User: What surface of the target does this binder cover?

Model: The binder, a nanobody, lies across a helical surface of the 14-3-3-like protein GF14 iota isoform X1 from Camelina sativa, where hydrophobic and charged side chains mix. Every structure and binding effect discussed here is computed, not measured.

User: The target sequence is: MSSSGSDKERETFVYMTKLSEQAERYDEMVETMKKVARVNSELTVEERNRLSVGYKNVIRARRASWKIMSSIKQNEECKGNESNVKHIKGYRQKVEDELANICQDILKPH

The starting nanobody is: QVQLVESGGGLVQAGGSLRLSCAASGSISDTLMMGWYRQAPGKQRELVAAIMGSGRTAYADSVKGRFTLSRDNAKNTVYLQMNSLKPEDTAVYYCNVMSLDEYWGQGTQVTVSS

Predicted structure:
Amino acid sequence: MSSSGSDKERETFVYMTKLSEQAERYDEMVETMKKVARVNSELTVEERNRLSVGYKNVIRARRASWKIMSSIKQNEECKGNESNVKHIKGYRQKVEDELANICQDILKPH
Amino acid sequence: QVQLVESGGGLVQAGGSLRLSCAASGSISDTLMMGWYRQAPGKQRELVAAIMGSGRTAYADSVKGRFTLSRDNAKNTVYLQMNSLKPEDTAVYYCNVMSLDEYWGQGTQVTVSS
Repeated sequence: MSSSGSDKERETFVYMTKLSEQAERYDEMVETMKKVARVNSELTVEERNRLSVGYKNVIRARRASWKIMSSIKQNEECKGNESNVKHIKGYRQKVEDELANICQDILKPH
Repeated sequence: QVQLVESGGGLVQAGGSLRLSCAASGSISDTLMMGWYRQAPGKQRELVAAIMGSGRTAYADSVKGRFTLSRDNAKNTVYLQMNSLKPEDTAVYYCNVMSLDEYWGQGTQVTVSS
């Protein structure tokens, strides 16, 4: 264990990313891995791979939500429920906005 | 299942331009999220540009201002316009649906000579 406060803080964040991965809490996993990158400007190969796994899973979850919303939208369209269709489109747009933010994260941080 | 085929790569002088195409075998939904990636020899594959179903785009800092991503739903195709190319842009370029990156096509080679 390193004697510096910075090294100990980093070690804690790395441990927490491993816990969040095991718990399948991928949003937290990604956020905690970003904290690791801020303590040290360079991630190891293993740490970069772990961050990649986290992002893949966050995207997968939003895509699943998008698919559910699309299925519900189709059902409401068949019923002629125009007000509900409008609400579903709005909620689906919220999911798309979250995907856009994830893309920007992938493109910018280490 | 959407199948994606990359094309438009080639050899170009520094400062030149290329337009890459990503043709889909199925309908590209206006809500699907597409990405262009590149992999230089000995490096990891990296995302360089993404286009959301809304048409909103995002770019890596290394290509921002030089690359433009667009989609043509009538042709079922996504385009990457690459301008002011640099030797550092030399790579195999791939497109994919961002949530389905387990399968990768052959890609299209872009080589930028000085």

Where does it sit?

Model: Numbering runs sequentially along each chain, without an antibody scheme. The binder's CDR1 rests on the target's Trp66, Leu99 and Cys103, CDR2 on Ala100 and Cys103, and CDR3 on Ile59, Arg63 and Cys103. Its framework Leu47 covers the target's Ile106 and Leu107. Each trial makes substitutions in the parent, meaning the best binder so far.

User: Are Ser54Ile and Tyr59Ile likely to strengthen binding?

Model: No, they are probably neutral, so the parent stays. Both lie in CDR2. Position 54 has no steady contact either way, while 59 grazes the target's Leu107 before and Gln104 as well afterward. Neither isoleucine finds much to bury.

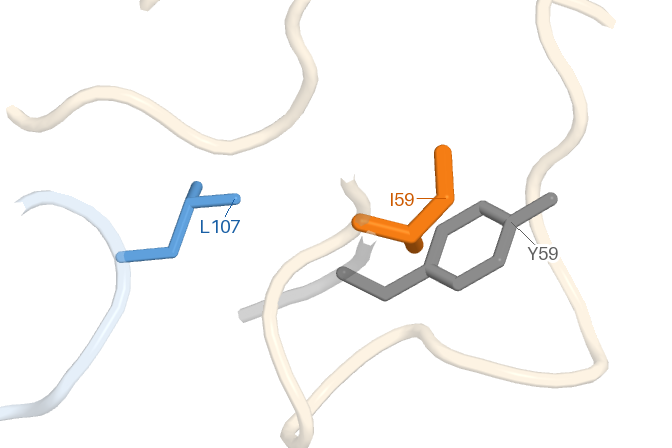
Tyr59Ile near the target's Leu107, with the old side chain gray, the new one orange and target residues blue. Only one of the repeated predictions is pictured each time, with dashes for its possible hydrogen bonds; the description keeps to bonds found in a majority of the models.

User: Claim: the Arg56Leu, Ser99Ala variant is predicted to bind better than the parent. Agree or disagree?

Model: Disagree; it is predicted to be about equal and is not kept. Position 56 hardly touches the target either way. In CDR3, Ala99 gives up serine's hydrogen bond to the target's Arg63 and packing on Ile59. As the pose shifts, the binder's Met33 loses its packing, but its Asp30 gains salt bridges to the target's Lys73 and Arg92, perhaps compensating.

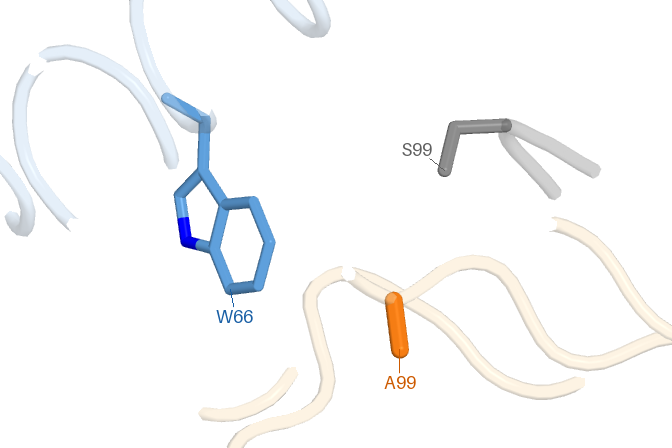
Ser99Ala near the target's Trp66, with the old binder laid onto the new pose.

User: Should Leu32Ile with Tyr59Val be considered a gain-of-binding variant?

Model: Yes, it gains predicted binding and becomes the parent. In CDR1, Leu32 has no steady contact, whereas Ile32 packs on the target's Trp66 and Leu99 in a shifted pose. Val59, like the tyrosine, only brushes the target's Leu107. The binder's Asp30 now pairs with the target's Arg92, and its Arg56 settles on Ala100. Hydrophobic burial at 32 is a plausible cause, though neither substitution is tested alone.

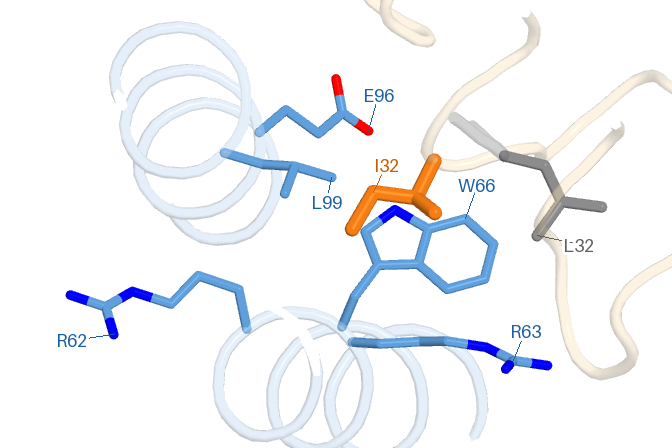
Leu32Ile among the target's Arg63, Trp66, Glu96 and Leu99.

User: Are Gly53Arg and Arg56His expected to strengthen binding?

Model: No, they probably weaken it, and the parent stays. Where glycine only skims the target's Glu96, Arg53 forms a salt bridge, but it also approaches the like-charged Arg92. His56 loses arginine's packing on the target's Ala100 and its hydrogen bonds to Asn101, Gln104 and the Asp97 backbone. Repulsion and shorter reach could both contribute.

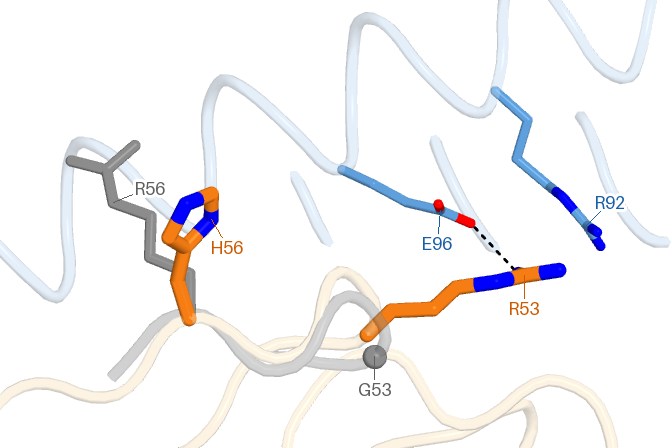
Gly53Arg and Arg56His with the target's Arg92 and Glu96, the old binder laid onto the new pose.

User: I claim Arg56Pro with Ser99Val beats the parent. Do you agree?

Model: No; predicted binding is far worse, so it is dropped. The model finds no reliable pose. Proline cannot supply Arg56's hydrogen bonds and may distort CDR2, while branched valine might disturb the backbone hydrogen bond from position 99 to the target's Arg63.

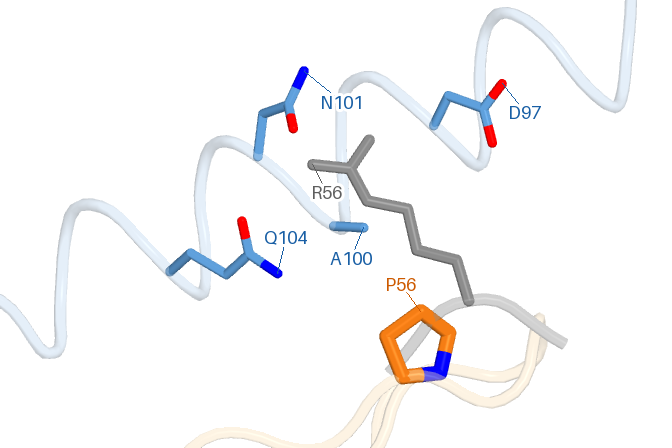
Arg56Pro with the target's Asp97, Ala100, Asn101 and Gln104.

User: Does Thr57Gln with Leu100His count as a gain of binding?

Model: Yes, a gain is predicted, and this is the new parent. The contacts hardly explain it. Position 57 still grazes the target's Gln104, and His100, like leucine, packs on Lys67 and makes backbone hydrogen bonds to Arg63 and Lys67. The visible addition is the binder's Met98 packing on the target's Ile59.

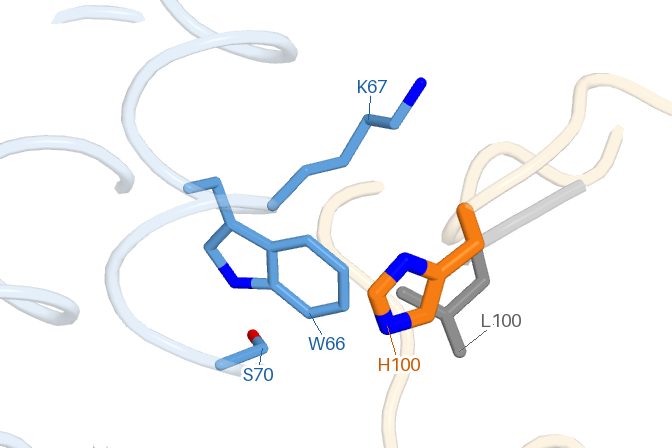
Leu100His beside the target's Trp66, Lys67 and Ser70.

User: Are Ile32Leu and His100Leu likely to tighten binding?

Model: No, probably neutral; the parent is unchanged. In this pose Leu32 covers the target's Arg63, Trp66 and Leu99 as isoleucine does, and adds Glu96. Leu100 keeps histidine's contacts. Either aliphatic isomer apparently suits position 32 now.

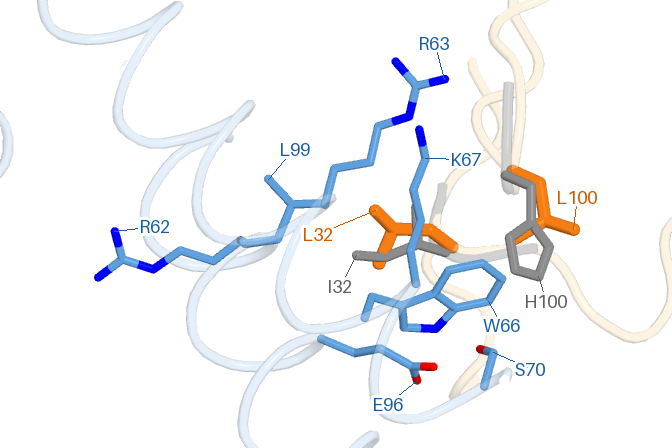
Ile32Leu and His100Leu with the target's Arg63, Trp66, Lys67 and Leu99.

User: Claim: Ala58His with Asp101Gln makes a better predicted binder. Agree?

Model: Disagree; it is predicted to bind far worse and is discarded. No dependable pose emerges. In the parent, CDR2's Ala58 packs on the target's Cys103 and Gln104, while CDR3's Asp101 scarcely reaches Arg63. A ring crowding the helix at 58 is the likelier explanation.

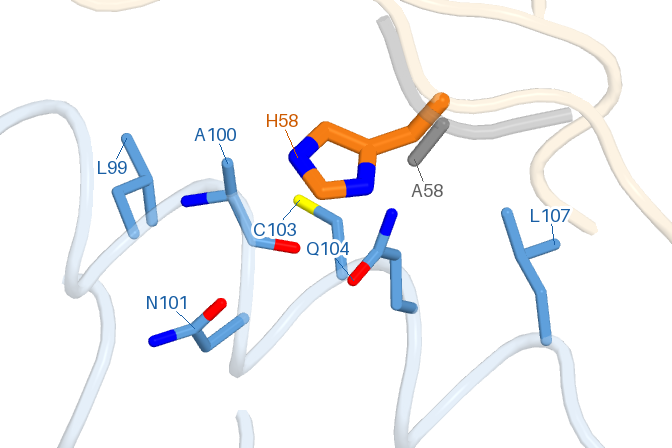
Ala58His near the target's Cys103, Gln104 and Leu107, with the variant laid onto the earlier design's pose.

User: Is Asp30Gly with Ser54Thr a gain-of-binding variant?

Model: No, it loses predicted binding and is not kept. Gly30 cannot form the salt bridge to the target's Arg92, and Thr54 loses serine's backbone hydrogen bond to Glu96. The binder's Ile32 and Met33 also come off the target's Leu99, so those polar links may help seat the hydrophobic contacts.

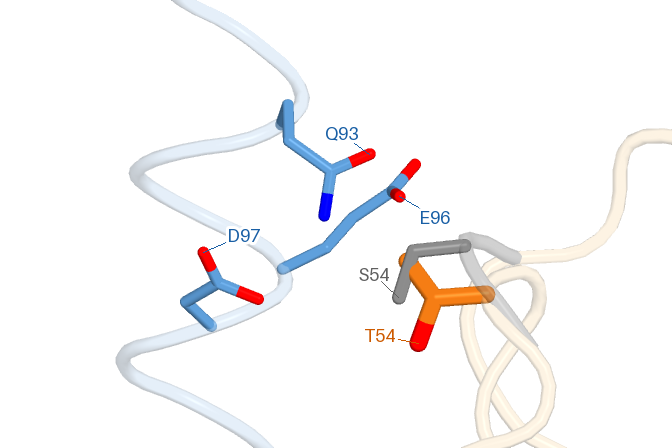
Ser54Thr beside the target's Gln93, Glu96 and Asp97.

User: Might Val59Arg and Ser99Asp strengthen predicted binding?

Model: No, they probably weaken it, so the parent stands. Arg59 merely brushes the target's Leu107, as valine does. Asp99 loses the backbone hydrogen bond to the target's Arg63 and lies against Trp66, an aromatic surface that likely offers a carboxylate little.

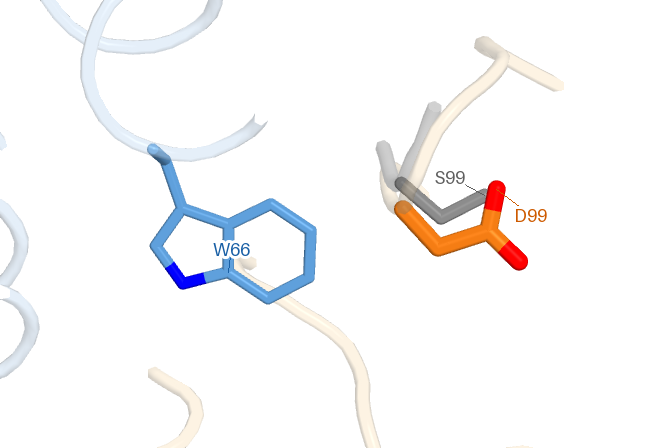
Ser99Asp against the target's Trp66.

User: Suppose I say Ile32Thr with His100Leu is expected to bind better. Agree or disagree?

Model: Disagree; it binds far worse in the prediction and is set aside. Thr32 keeps the target's Trp66 but loses Arg63 and Leu99. Leu100 moves from the target's Arg63 and Lys67 to Arg60, and the binder's Asp30 loses its salt bridge. This variant differs from the neutral Ile32Leu, His100Leu variant only at 32, which implicates threonine, presumably too small and polar for the patch.

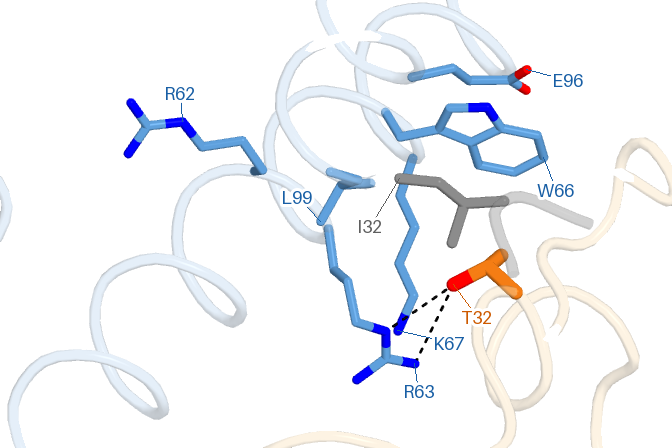
Ile32Thr among the target's Arg63, Trp66, Glu96 and Leu99.

User: Should Ile32Val with Arg56Asn be classed as gaining binding?

Model: No, a loss is predicted, and the parent stays. Val32, one carbon shorter, holds only the target's Trp66, and the binder's Met33 also leaves the target's Leu99. Asn56 hydrogen-bonds to the target's Asp97 but loses Ala100, Asn101 and Gln104. Both positions seem to need reach, though their effects cannot be separated.

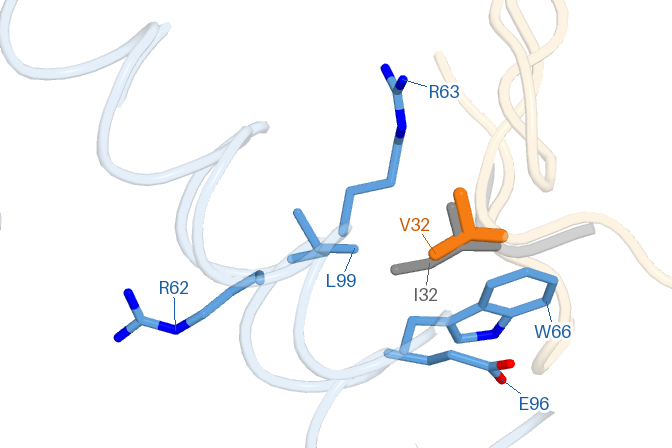
Ile32Val among the target's Arg63, Trp66, Glu96 and Leu99.

User: Are Asp30Glu and Ser99Tyr predicted to strengthen binding?

Model: No, they are predicted to weaken it, so neither carries forward. Glu30 keeps the salt bridge to the target's Arg92 and adds one to Lys73. However, Tyr99 loses the backbone hydrogen bond to Arg63, and the binder's Ile32 and Met33 lift off the target's Leu99. The extra charge pair apparently does not cover those losses.

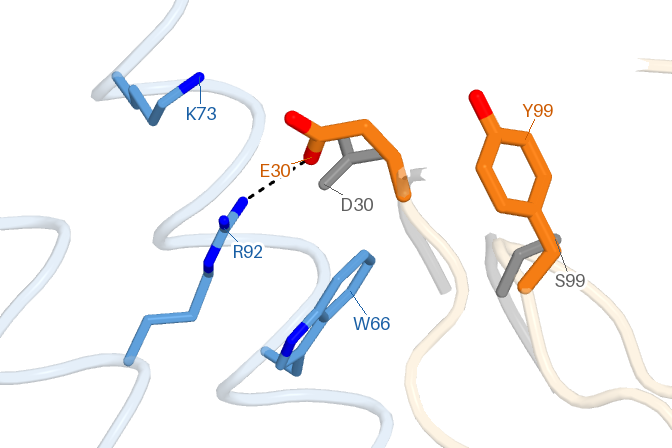
Asp30Glu and Ser99Tyr with the target's Trp66, Lys73 and Arg92.

User: Claim: Val59Leu with Asp101Ser outdoes the parent. Agree?

Model: Disagree; predicted binding is about equal, and the parent remains. Before and after, position 59 only skims the target's Leu107 and position 101 its Arg63. Both appear peripheral.

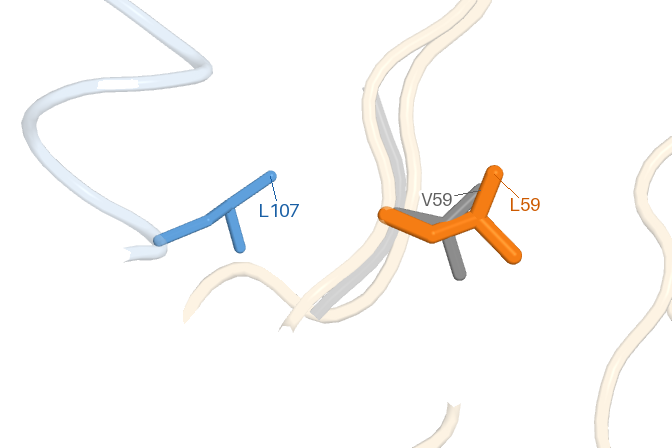
Val59Leu near the target's Leu107.

User: Does the Asp30Leu, Ser99Glu variant gain binding?

Model: No, it is predicted to lose binding and is dropped. Leu30 forfeits the salt bridge to the target's Arg92 and finds no lasting partner. Glu99 trades the backbone hydrogen bond to the target's Arg63 for a salt bridge to Lys67, which loses its hydrogen bond to the binder's His100. Some new hydrophobic packing elsewhere seems insufficient compensation.

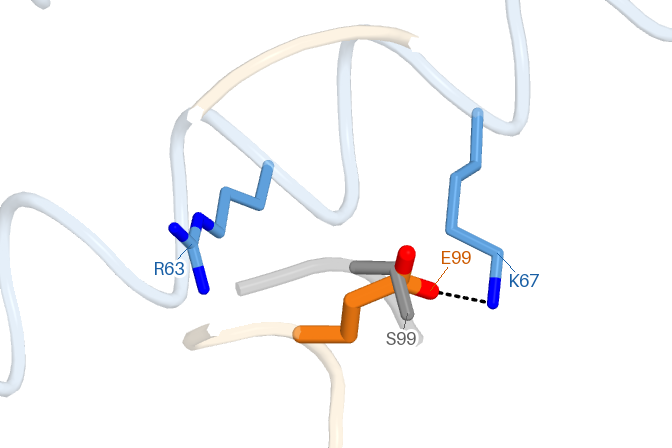
Ser99Glu with the target's Arg63 and Lys67, the old binder laid onto the new pose.

User: Are Ala58Tyr and Val59Ile likely to strengthen binding?

Model: No, they probably weaken it greatly, and the parent stays. The binder cannot be placed with confidence. Isoleucine at 59 was tolerated earlier, so suspicion falls on Tyr58, another ring where alanine fits against the target's Cys103 and Gln104.

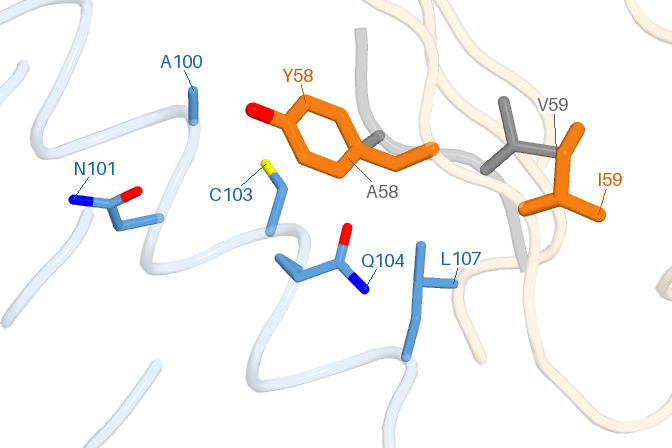
Ala58Tyr and Val59Ile near the target's Cys103, Gln104 and Leu107.

User: My claim is that Ala58Val with Asp101Ile is predicted to bind better. Agree?

Model: Disagree; it is modelled as about equal and is not adopted. Val58 keeps the target's Gln104 and exchanges Cys103 for Ala100 and Leu107, suggesting room for a modest side chain. Ile101 loses only a glancing contact with the target's Arg63.

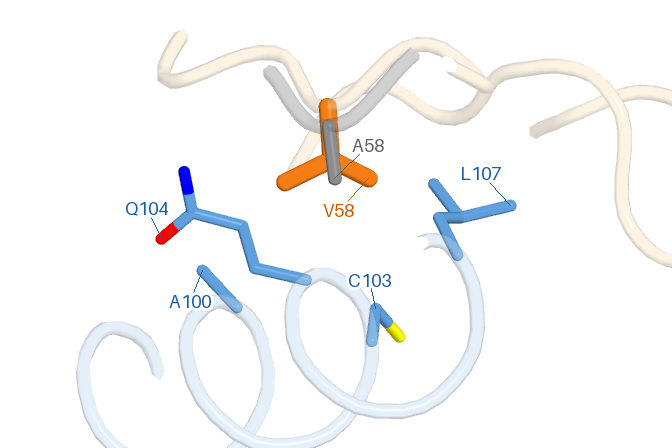
Ala58Val among the target's Ala100, Cys103, Gln104 and Leu107.

User: Would you call Ile32Trp with Met52Ile a gain-of-binding variant?

Model: No, a large loss is predicted, so the parent holds. No credible pose results. Tryptophan may overfill the space beside the target's Trp66 and Leu99, and branched isoleucine may fit Leu99 and Ala100 less well than CDR2's flexible Met52. Either could be responsible.

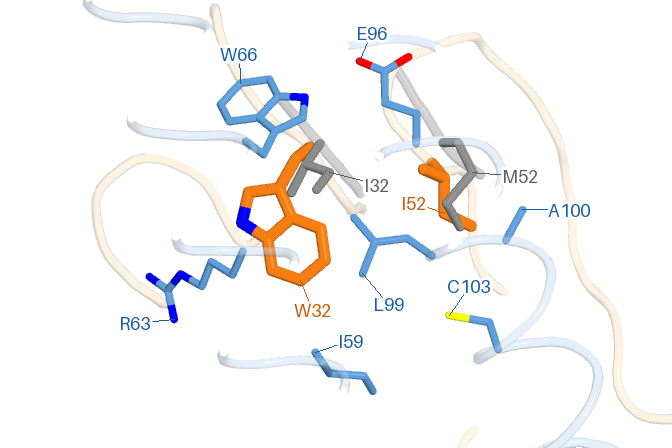
Ile32Trp and Met52Ile with the target's Arg63, Trp66, Leu99 and Ala100.

User: Are Ser54Arg and Met98Glu likely to strengthen binding?

Model: Yes, likely, and the variant becomes the parent. Arg54 keeps the backbone hydrogen bond to the target's Glu96, adds salt bridges to Glu96 and Asp97, and packs on Gln93 while hydrogen-bonding to its backbone. Glu98 gives up methionine's packing on the target's Ile59 but forms a salt bridge to Arg63. The binder's Glu102 also pairs with the target's Arg60, although its Ser99 loses the hydrogen bond to Arg63. Both substitutions complement local charge, so either or both may contribute.

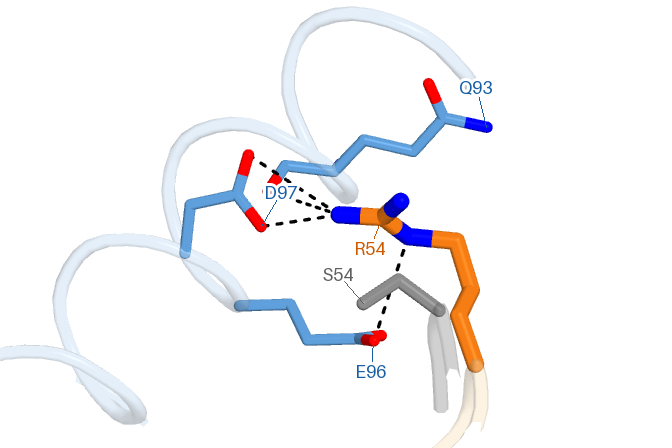
Ser54Arg with the target's Gln93, Glu96 and Asp97.

User: Which design is best overall?

Model: That last one, which is predicted to bind far better than the start, with a confidently modelled interface. It carries Leu32Ile, Ser54Arg, Thr57Gln, Tyr59Val, Met98Glu and Leu100His.

Its sequence is: QVQLVESGGGLVQAGGSLRLSCAASGSISDTIMMGWYRQAPGKQRELVAAIMGRGRQAVADSVKGRFTLSRDNAKNTVYLQMNSLKPEDTAVYYCNVESHDEYWGQGTQVTVSS

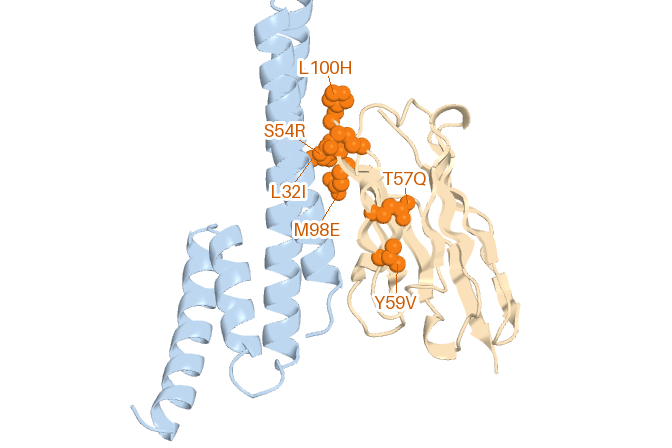
The whole final complex, with the target pale blue, the binder pale orange and side chains that differ from the start as orange spheres.

User: What does this target want from a binder?

Model: The predictions favor a hydrophobic center bordered by matched charges. Binder position 32 suits isoleucine or leucine against the target's Trp66 and Leu99. The binder's Met33, Met52 and Leu47 extend that cover across the target's Leu99, Ala100, Cys103, Ile106 and Leu107, and position 58 should stay small, as alanine or valine.

At the edges, they favor the binder's Asp30 facing the target's Arg92, Arg54 facing Glu96 and Asp97, Arg56 reaching Asn101 and Gln104, and Glu98 and Glu102 facing Arg63 and Arg60. Binder positions 59 and 101 look permissive.

They disfavor threonine at 32 and, less certainly because substitutions come in pairs, valine or tryptophan there, rings at 58, acidic or bulky residues at 99, removing the charge at 30, and shortening Arg56 once it is engaged. An added salt bridge does not guarantee a predicted gain, particularly when packing on the target's Leu99 is lost.